Interface mutations in a nanobody modelled against ribosomal protein L25

The nanobody covers a largely helical surface, edged by strand and loop residues, on 50S ribosomal protein L25 from Buchnera aphidicola. All structures and binding outcomes described here are computed rather than measured.

Target sequence: MITLNAIQRYNCGTGYSRRLRKIYHQLPGIIYGVNLIKKPLLISLIHDKVFYLQEKNEFYSEDLLLIVNKNKFFVRVKEIQRHAFKLNILHIDFISIKI

Starting nanobody: EVQLVESGGGLVQAGGSLRLSCAASGRTLSGFLFGWFRQAPGKERTFVARILSPKGLTYYADSVKGRFTISRDNAKNTVYLQMNSLKPEDTAIYYCAALDLKSPFDEFQYWGQGTQVTVSS

Structure prediction before any mutation:
Amino acid sequence: MITLNAIQRYNCGTGYSRRLRKIYHQLPGIIYGVNLIKKPLLISLIHDKVFYLQEKNEFYSEDLLLIVNKNKFFVRVKEIQRHAFKLNILHIDFISIKI
Amino acid sequence: EVQLVESGGGLVQAGGSLRLSCAASGRTLSGFLFGWFRQAPGKERTFVARILSPKGLTYYADSVKGRFTISRDNAKNTVYLQMNSLKPEDTAIYYCAALDLKSPFDEFQYWGQGTQVTVSS
Repeated sequence: MITLNAIQRYNCGTGYSRRLRKIYHQLPGIIYGVNLIKKPLLISLIHDKVFYLQEKNEFYSEDLLLIVNKNKFFVRVKEIQRHAFKLNILHIDFISIKI
Repeated sequence: EVQLVESGGGLVQAGGSLRLSCAASGRTLSGFLFGWFRQAPGKERTFVARILSPKGLTYYADSVKGRFTISRDNAKNTVYLQMNSLKPEDTAIYYCAALDLKSPFDEFQYWGQGTQVTVSS
């Protein structure tokens, strides 16, 4: 099962989270779901990991594990927004399938 | 695993150029992110540059942007750092690093031993 770590976007940066943001290109994302709380969960991922994975059929055809600040979410990719001129990913959305 | 060996460091005068090499061995390196870091005397190790693909997913620290160029030769399993217009503040031990993008790790996992770059004024 493909596993991705993410951090919640509203959290104040810890030393670890702040260091990650300085070194890695951050990719904003959202987790939507029937069983999530009242509103979607806003997350940040490492762009280069998602950019690598987006070429894999398994990324779209199978369940994924997102670990957001130690909480586990089983998800499917809902949508990827890509830049019109560059290879960069601008945004990624997921839909939760389990709690 | 993956072993990284840096080379190409040395003494150079300000305004000069050096090209660092990082030879990677052990496994096929498809799906790896490569980076360069540096550590000046008495300071913490800081980020310099990273490359995901030779097609242009590169990123640079502001202090080196426009002067340094990171590149990768897949056939040689080698990552390069071309350093131009060198300044005394570029003096440091330069480390090559790698991250397996298939792994659950978010931080660089593999590190070379470092190569010294000294820029005289």

Numbering is sequential along each chain, not by an antibody scheme. Residues belong to the binder unless marked as the target's. Each candidate is made from, and compared with, the reference, meaning the best design so far.

(1) Leu52 to Phe, Leu99 to Phe, Pro104 to Ser and Glu107 to Asp come together. Leu52 rests on target Asp48 and Phe51, Leu99 on target Tyr24 and Glu107 on target Tyr16, while Pro104 makes a backbone hydrogen bond to target Asn5. Predicted binding goes down against the starting design. The candidate cannot be placed reliably on the target, so its contacts offer no explanation.

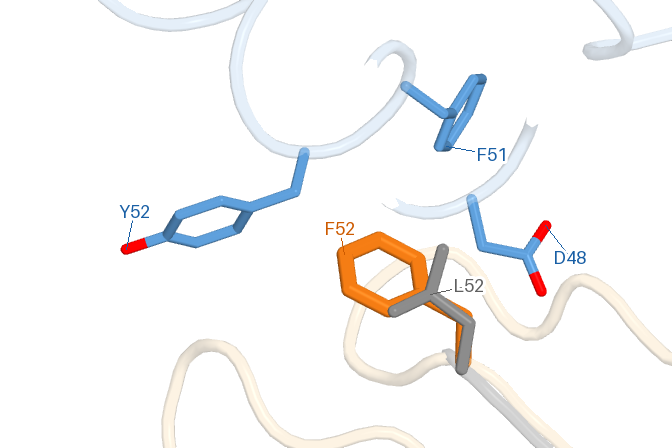
Leu52 to Phe beside target Asp48, Phe51 and Tyr52, with the old side chain gray, the new one orange and target residues blue. Dashes in these pictures mark polar contacts in a single prediction; the text goes by what most predictions agree on, which may be fewer bonds.

(2) The mutations are Leu57 to Ile, Leu99 to Gly, Leu101 to His and Lys102 to Glu. Leu57 touches target Phe51, Leu99 target Tyr24, Leu101 target Lys49 and Tyr52, and Lys102 target Tyr52. Set against the reference, the candidate's computed binding is far inferior. No dependable binding geometry emerges. Removing two CDR3 leucines from the target's tyrosines may cost hydrophobic packing, but no mutation is isolated.

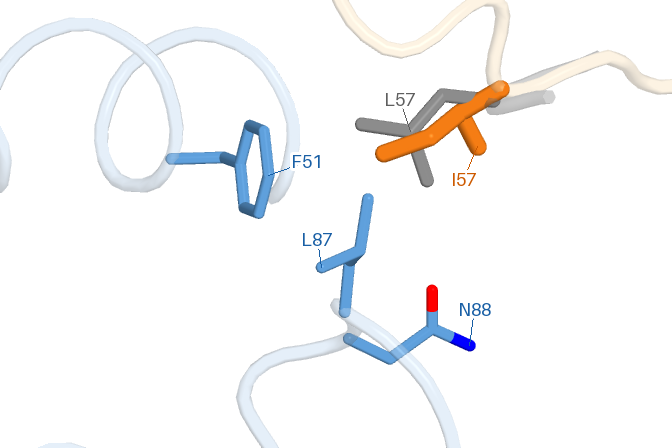
Leu57 to Ile, laid onto the reference pose, with target Phe51, Leu87 and Asn88.

(3) Gly31 to Val and Tyr59 to Val alter residues that only graze the surface, at target Tyr52 and at target Lys22 and Ile23, respectively. Relative to the reference, the pair is predicted to disfavor complex formation. The candidate's position is uncertain, and such light original contacts do not explain the loss.

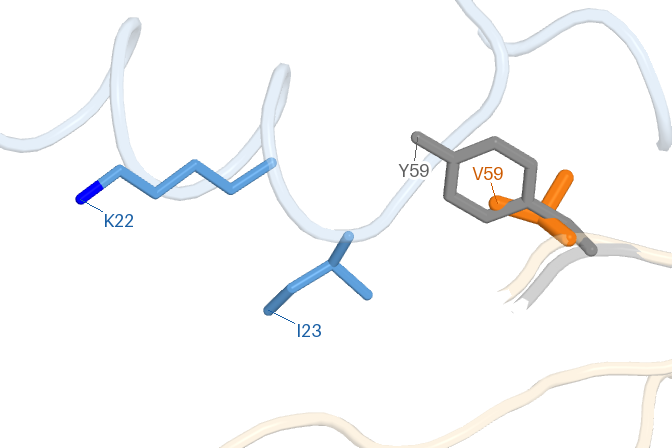
Tyr59 to Val beside target Lys22 and Ile23.

(4) Leu57 to Arg changes a CDR2 residue lying against target Phe51. The modelled complex binds more tightly than the reference, and this candidate takes its place. Arg57 keeps that contact and adds a hydrogen bond to target Asn88, while Arg50 gains one to the backbone of target Ile23. Arginine probably suits the site because its aliphatic stem covers the ring while its tip reaches a polar partner.

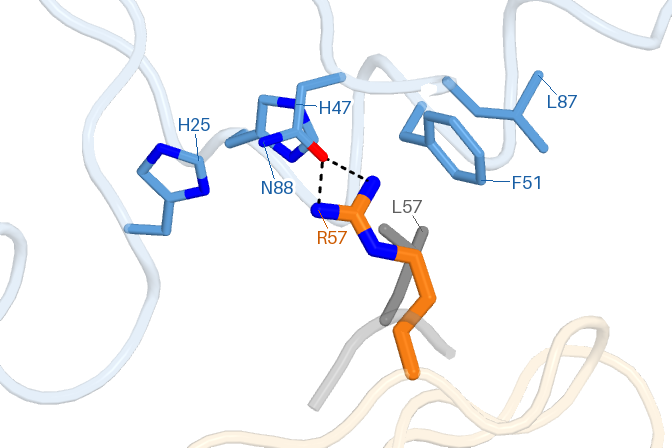
Leu57 to Arg among target His25, His47, Phe51, Leu87 and Asn88.

(5) Pro54 to Asn replaces a CDR2 residue that brushes target Tyr52. The mutation amounts to a predicted downgrade in binding. Asn54 makes the same faint contact, but Asp106 loses its hydrogen bond to target Asn5. Proline may help by restraining the loop, since the local contacts do not account for the result.

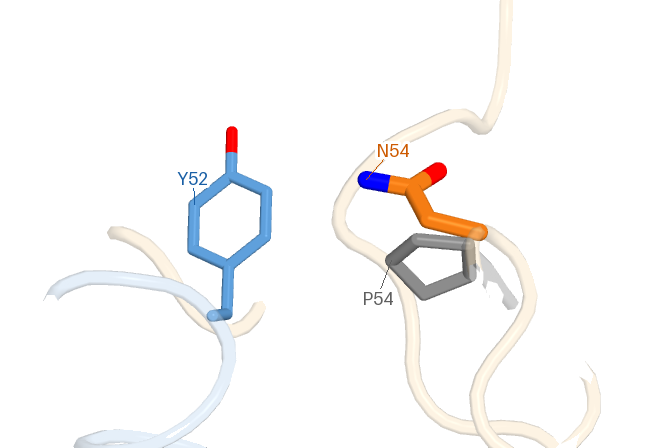
Pro54 to Asn near target Tyr52.

(6) Arg57 to Ile is paired with Lys102 to Glu. Arg57 contacts target Phe51 and Asn88, and Lys102 in CDR3 leans on target Tyr52. Engagement with the target is expected to intensify, and both mutations pass into the reference. Ile57 trades its hydrogen bond for packing against target Leu87, and Phe108 loses a backbone hydrogen bond to target Tyr24. Glu102 lies against target Tyr52 and Lys56, forming a hydrogen bond with the first and a salt bridge with the second. This charge match plausibly drives the gain, although it is not tested alone.

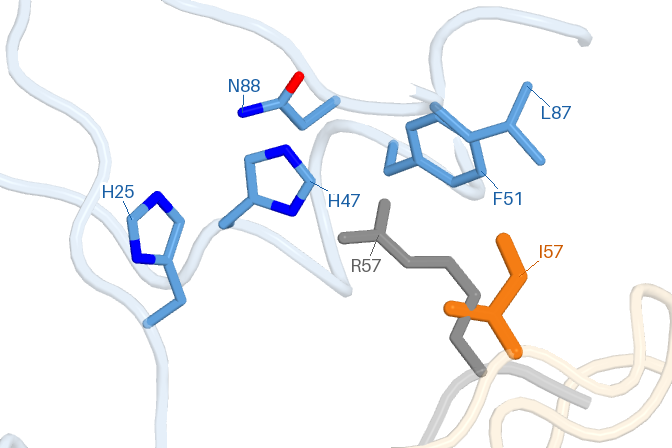
Arg57 to Ile among target His25, His47, Phe51, Leu87 and Asn88.

(7) Ser30 to Arg changes a CDR1 residue with no lasting contact, and Ile57 to Arg changes the partner of target Phe51 and Leu87. Predicted binding is flat, and the reference stands. Arg30 only skims target Tyr52, while Arg57 regains target Asn88 and gives up target Leu87. The polar and hydrophobic options at position 57 may be roughly equivalent in this setting.

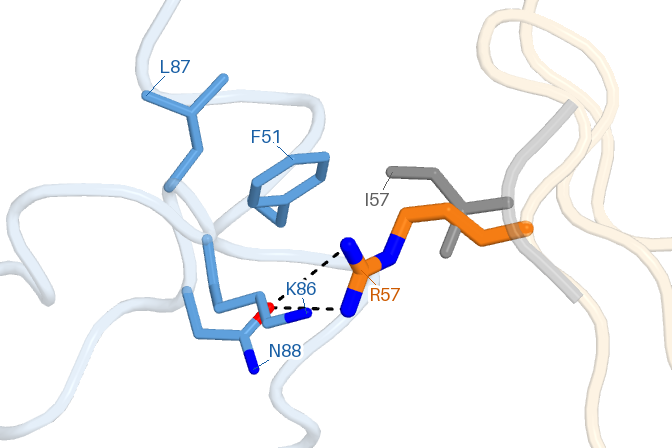
Ile57 to Arg with target Phe51, Lys86, Leu87 and Asn88.

(8) Ile57 to Leu accompanies Phe105 to Val, Asp106 to Ser and Glu107 to Lys. Ile57 covers target Phe51 and Leu87, and Phe105 makes a backbone hydrogen bond to target Lys49. Asp106 and Glu107 form salt bridges with target Lys49 and Arg19, respectively. Computed binding proves far inferior to that of the reference. No trustworthy pose results, and removing two acids that face basic residues is a likely contributor.

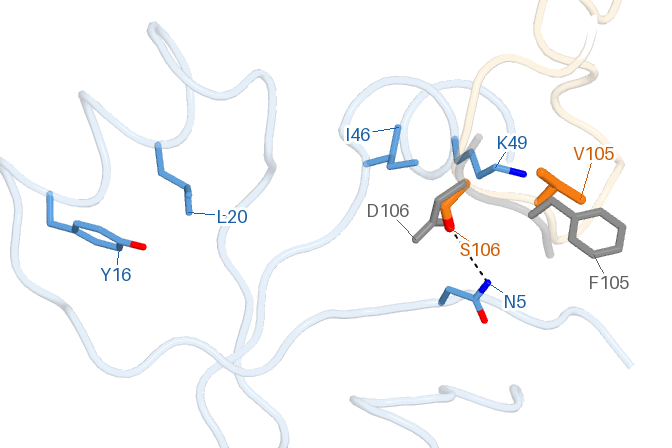
Asp106 to Ser and Phe105 to Val with target Asn5, Tyr16, Leu20, Ile46 and Lys49.

(9) Phe105 to Met and Phe108 to Val replace two CDR3 aromatics, the first linked to target Lys49 by a backbone hydrogen bond and the second resting on target Tyr24. In the model, the pair strongly disfavors complex formation. Met105 keeps the bond, but Val108 hardly reaches the tyrosine. Phe47 leaves target Ile23 and Asp106 leaves target Asn5, although Leu52, Leu99 and Leu101 gain packing around target Asp48 and Lys49. One or both rings may support the shape of the loop.

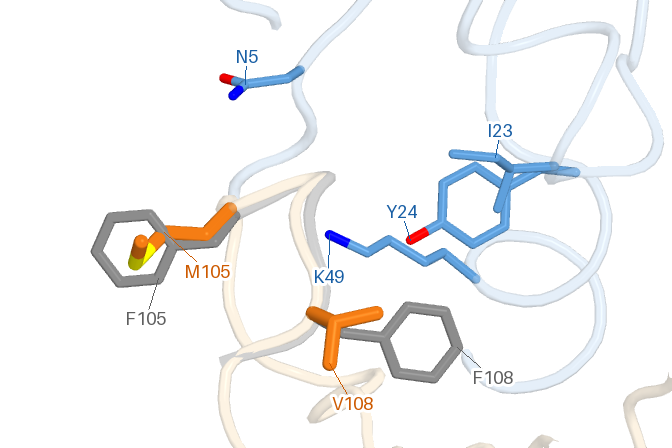
Phe105 to Met and Phe108 to Val with target Asn5, Ile23, Tyr24 and Lys49.

(10) Asp106 to Val is made alone. Besides its salt bridge with target Lys49, this CDR3 aspartate touches target Asn5 and Ile46, hydrogen-bonds to target Tyr16 and makes a backbone hydrogen bond to target Tyr24. The complex is predicted to bind far less tightly than the reference. Its geometry is unresolved. Valine can supply neither the charge nor the side-chain hydrogen bond, which probably explains the loss.

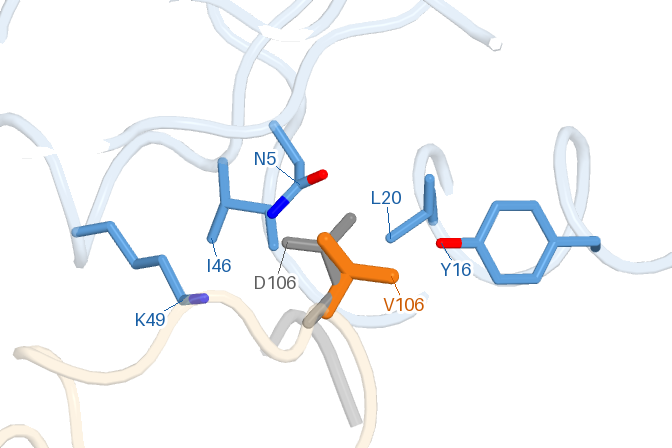
Asp106 to Val among target Asn5, Tyr16, Leu20, Ile46 and Lys49.

(11) This candidate combines Gly31 to Arg, Arg50 to Gly, Leu99 to Ile and Asp106 to Ser. In the reference, Gly31 grazes target Tyr52 and Leu99 grazes target Tyr24 and Lys49, while Arg50 and Asp106 pair with target Asp48 and Lys49, respectively. The set is a large downgrade to modelled binding. The binder finds no convincing placement. Losing both salt bridges could be responsible, but the four effects cannot be separated.

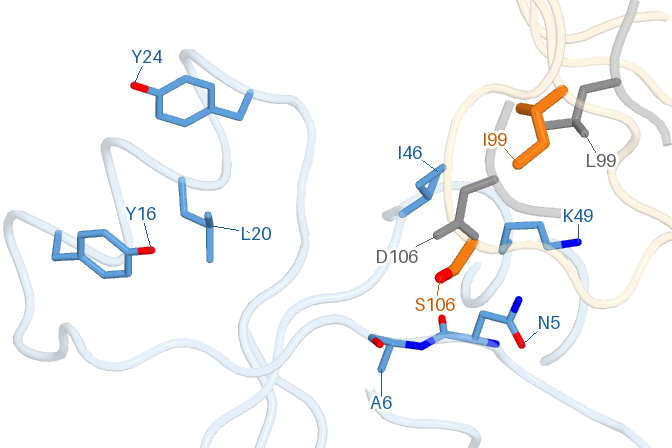
Asp106 to Ser and Leu99 to Ile with target Asn5, Ala6, Tyr16, Leu20, Tyr24, Ile46 and Lys49.

(12) Leu33 to Tyr and Ser103 to Pro alter a CDR1 contact with target Tyr24 and a CDR3 residue that makes a backbone hydrogen bond to target Lys49. Predicted engagement fades sharply. Without a reliable pose the cause is open: tyrosine may crowd the interface, or proline, which lacks an amide hydrogen and restricts the chain, may disrupt backbone bonding.

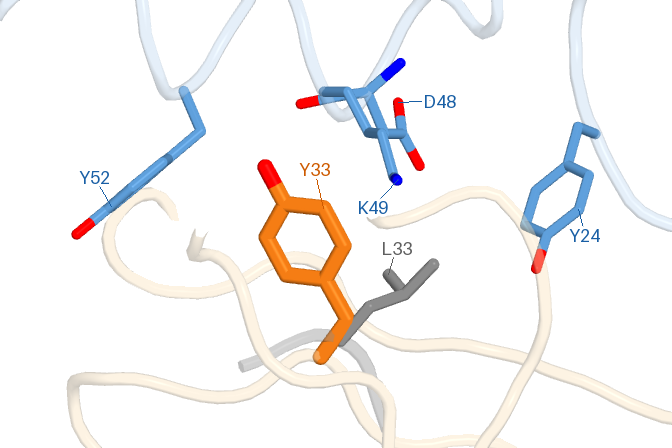
Leu33 to Tyr, laid onto the reference pose, with target Tyr24, Asp48, Lys49 and Tyr52.

(13) Leu99 to Met comes with Glu107 to Phe. Leu99 lightly meets target Tyr24 and Lys49, and Glu107 forms a salt bridge with target Arg19. Computed binding is down against the reference. Met99 settles on target Tyr24, but Phe107 only brushes that ring and cannot pair with the arginine. Phe37 also loses target Ile23, and Asp106 its hydrogen bond to target Tyr16. The added packing, including Leu52 on target Asp48, apparently fails to offset these losses.

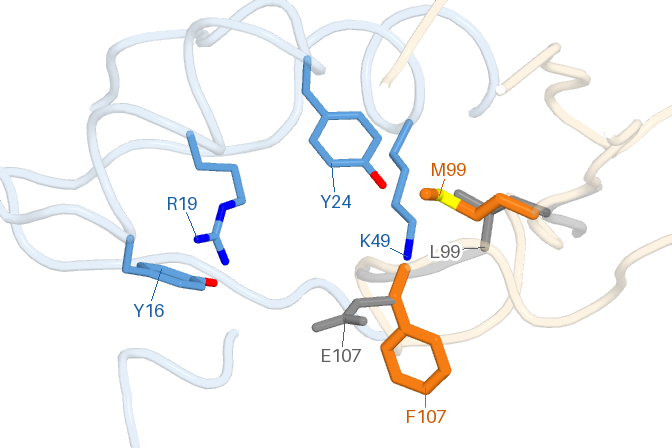
Leu99 to Met and Glu107 to Phe with target Tyr16, Arg19, Tyr24 and Lys49.

(14) Arg50 to Asn changes a CDR2 residue that hydrogen-bonds to the backbone of target Ile23, lies on target Tyr24 and forms a salt bridge with target Asp48. Against the reference, predicted binding is far inferior. Asn50 retains only the hydrogen bond. Phe37 loses target Ile23, Asp106 loses target Asn5, and Lys55 loses a salt bridge with target Glu55. Leaving target Asp48 without its positive partner is a plausible cause.

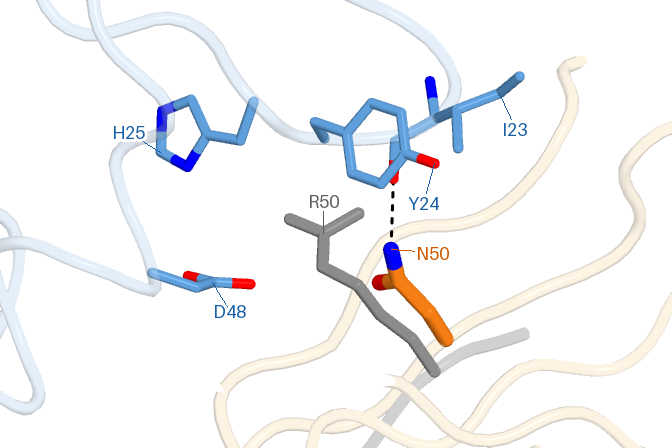
Arg50 to Asn beside target Ile23, Tyr24, His25 and Asp48.

(15) Ser30 to Arg, Arg50 to His, Ile57 to Arg and Pro104 to Val are combined. Ser30 has no stable partner, Arg50 contacts target Ile23, Tyr24 and Asp48, Ile57 target Phe51 and Leu87, and Pro104 target Thr3 and Asn5. Modelled engagement intensifies, and all four mutations enter the reference. His50 packs against target Ile23 and keeps the bond to its backbone. Arg57 takes over the salt bridge with target Asp48, hydrogen-bonds to target His25, His47 and Asn88, and still covers target Phe51. Val104 adds a backbone hydrogen bond to target Lys49, and Tyr59 settles onto target Ile23 and Tyr24. Arg30 only grazes target Tyr52, where Pro54 loses its packing. Because the two arginine mutations together are neutral in candidate 7, the gain appears to need His50, Val104 or both. The shorter histidine may give Arg57 access to the target's aspartate.

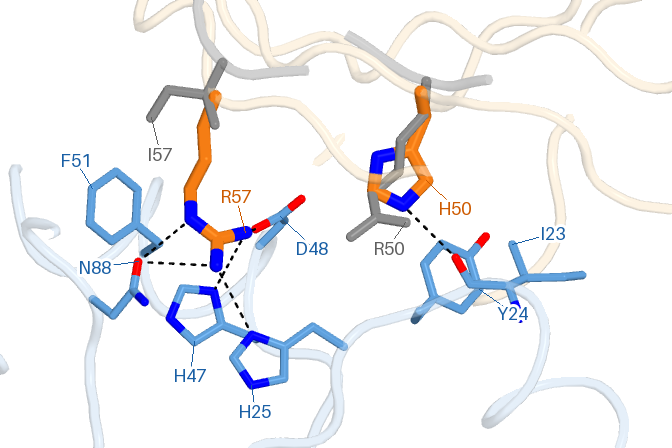
Ile57 to Arg and Arg50 to His with target Ile23, Tyr24, His25, His47, Asp48, Phe51 and Asn88.

(16) Lys55 to Gly removes a CDR2 side chain that has no persistent target contact in the current reference. Predicted binding is as tight as before, and the reference is kept. Gly55 likewise has no regular partner, suggesting that the position contributes little here.

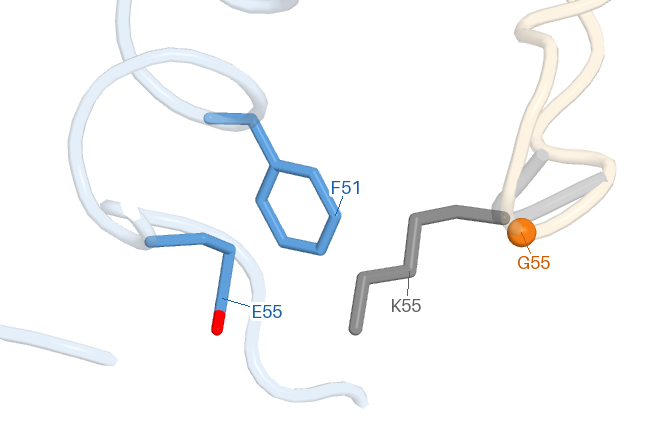
Lys55 to Gly near target Phe51 and Glu55.

(17) Leu99 to Ile alters a CDR3 residue resting on target Tyr24. This is a large downgrade to predicted binding, and it is not retained. No well-defined complex is available to show why. Isoleucine branches next to the backbone, so it may distort the base of the loop or fit poorly against the tyrosine despite having the same size.

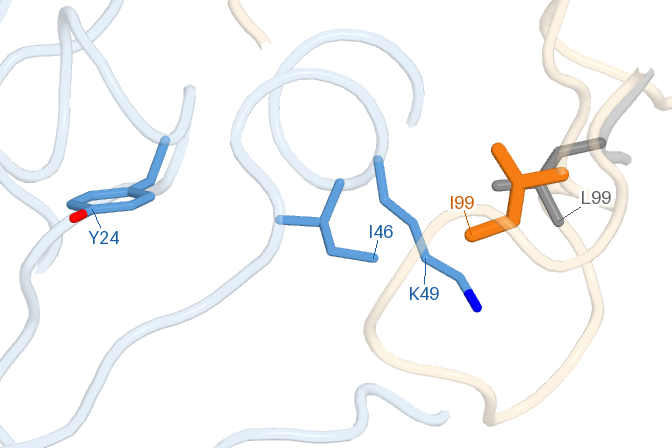
Leu99 to Ile with target Tyr24, Ile46 and Lys49.

Candidate 15 is the best design overall, differing from the start by Ser30 to Arg, Arg50 to His, Leu57 to Arg, Lys102 to Glu and Pro104 to Val. Its predicted binding is far better than that of the starting nanobody, with moderate confidence in the modelled interface.

Final nanobody: EVQLVESGGGLVQAGGSLRLSCAASGRTLRGFLFGWFRQAPGKERTFVAHILSPKGRTYYADSVKGRFTISRDNAKNTVYLQMNSLKPEDTAIYYCAALDLESVFDEFQYWGQGTQVTVSS

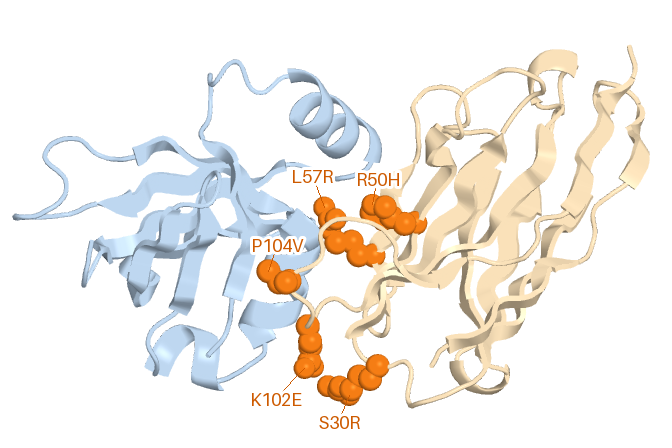
The whole final complex, with the target pale blue, the binder pale orange and side chains that differ from the start as orange spheres.

The predictions favor an acidic CDR3, with Glu102, Asp106 and Glu107 facing target Lys56, Lys49 and Arg19, respectively. The evidence is most direct for Asp106. Residues 103 to 105 add backbone hydrogen bonds to target Lys49 and Asn5, so loop shape probably matters alongside charge. The favored designs also surround target Ile23 and Tyr24 with hydrophobic side chains (Leu33, Tyr59, Leu99, Phe108 and the framework's Phe37 and Phe47), and place Leu52 on target Phe51 and Leu101 on target Tyr52. In CDR2 they cover target Phe51 from position 57 and offer target Asp48 an arginine, from position 50 or, with histidine there, from position 57.

The predictions disfavor valine in place of Asp106, asparagine in place of Pro54, isoleucine in place of Leu99, and loss of Arg50 without another partner for target Asp48. On the weaker evidence of combined mutations, they also argue against proline at 103 and against giving up Glu107 or the CDR3 phenylalanines.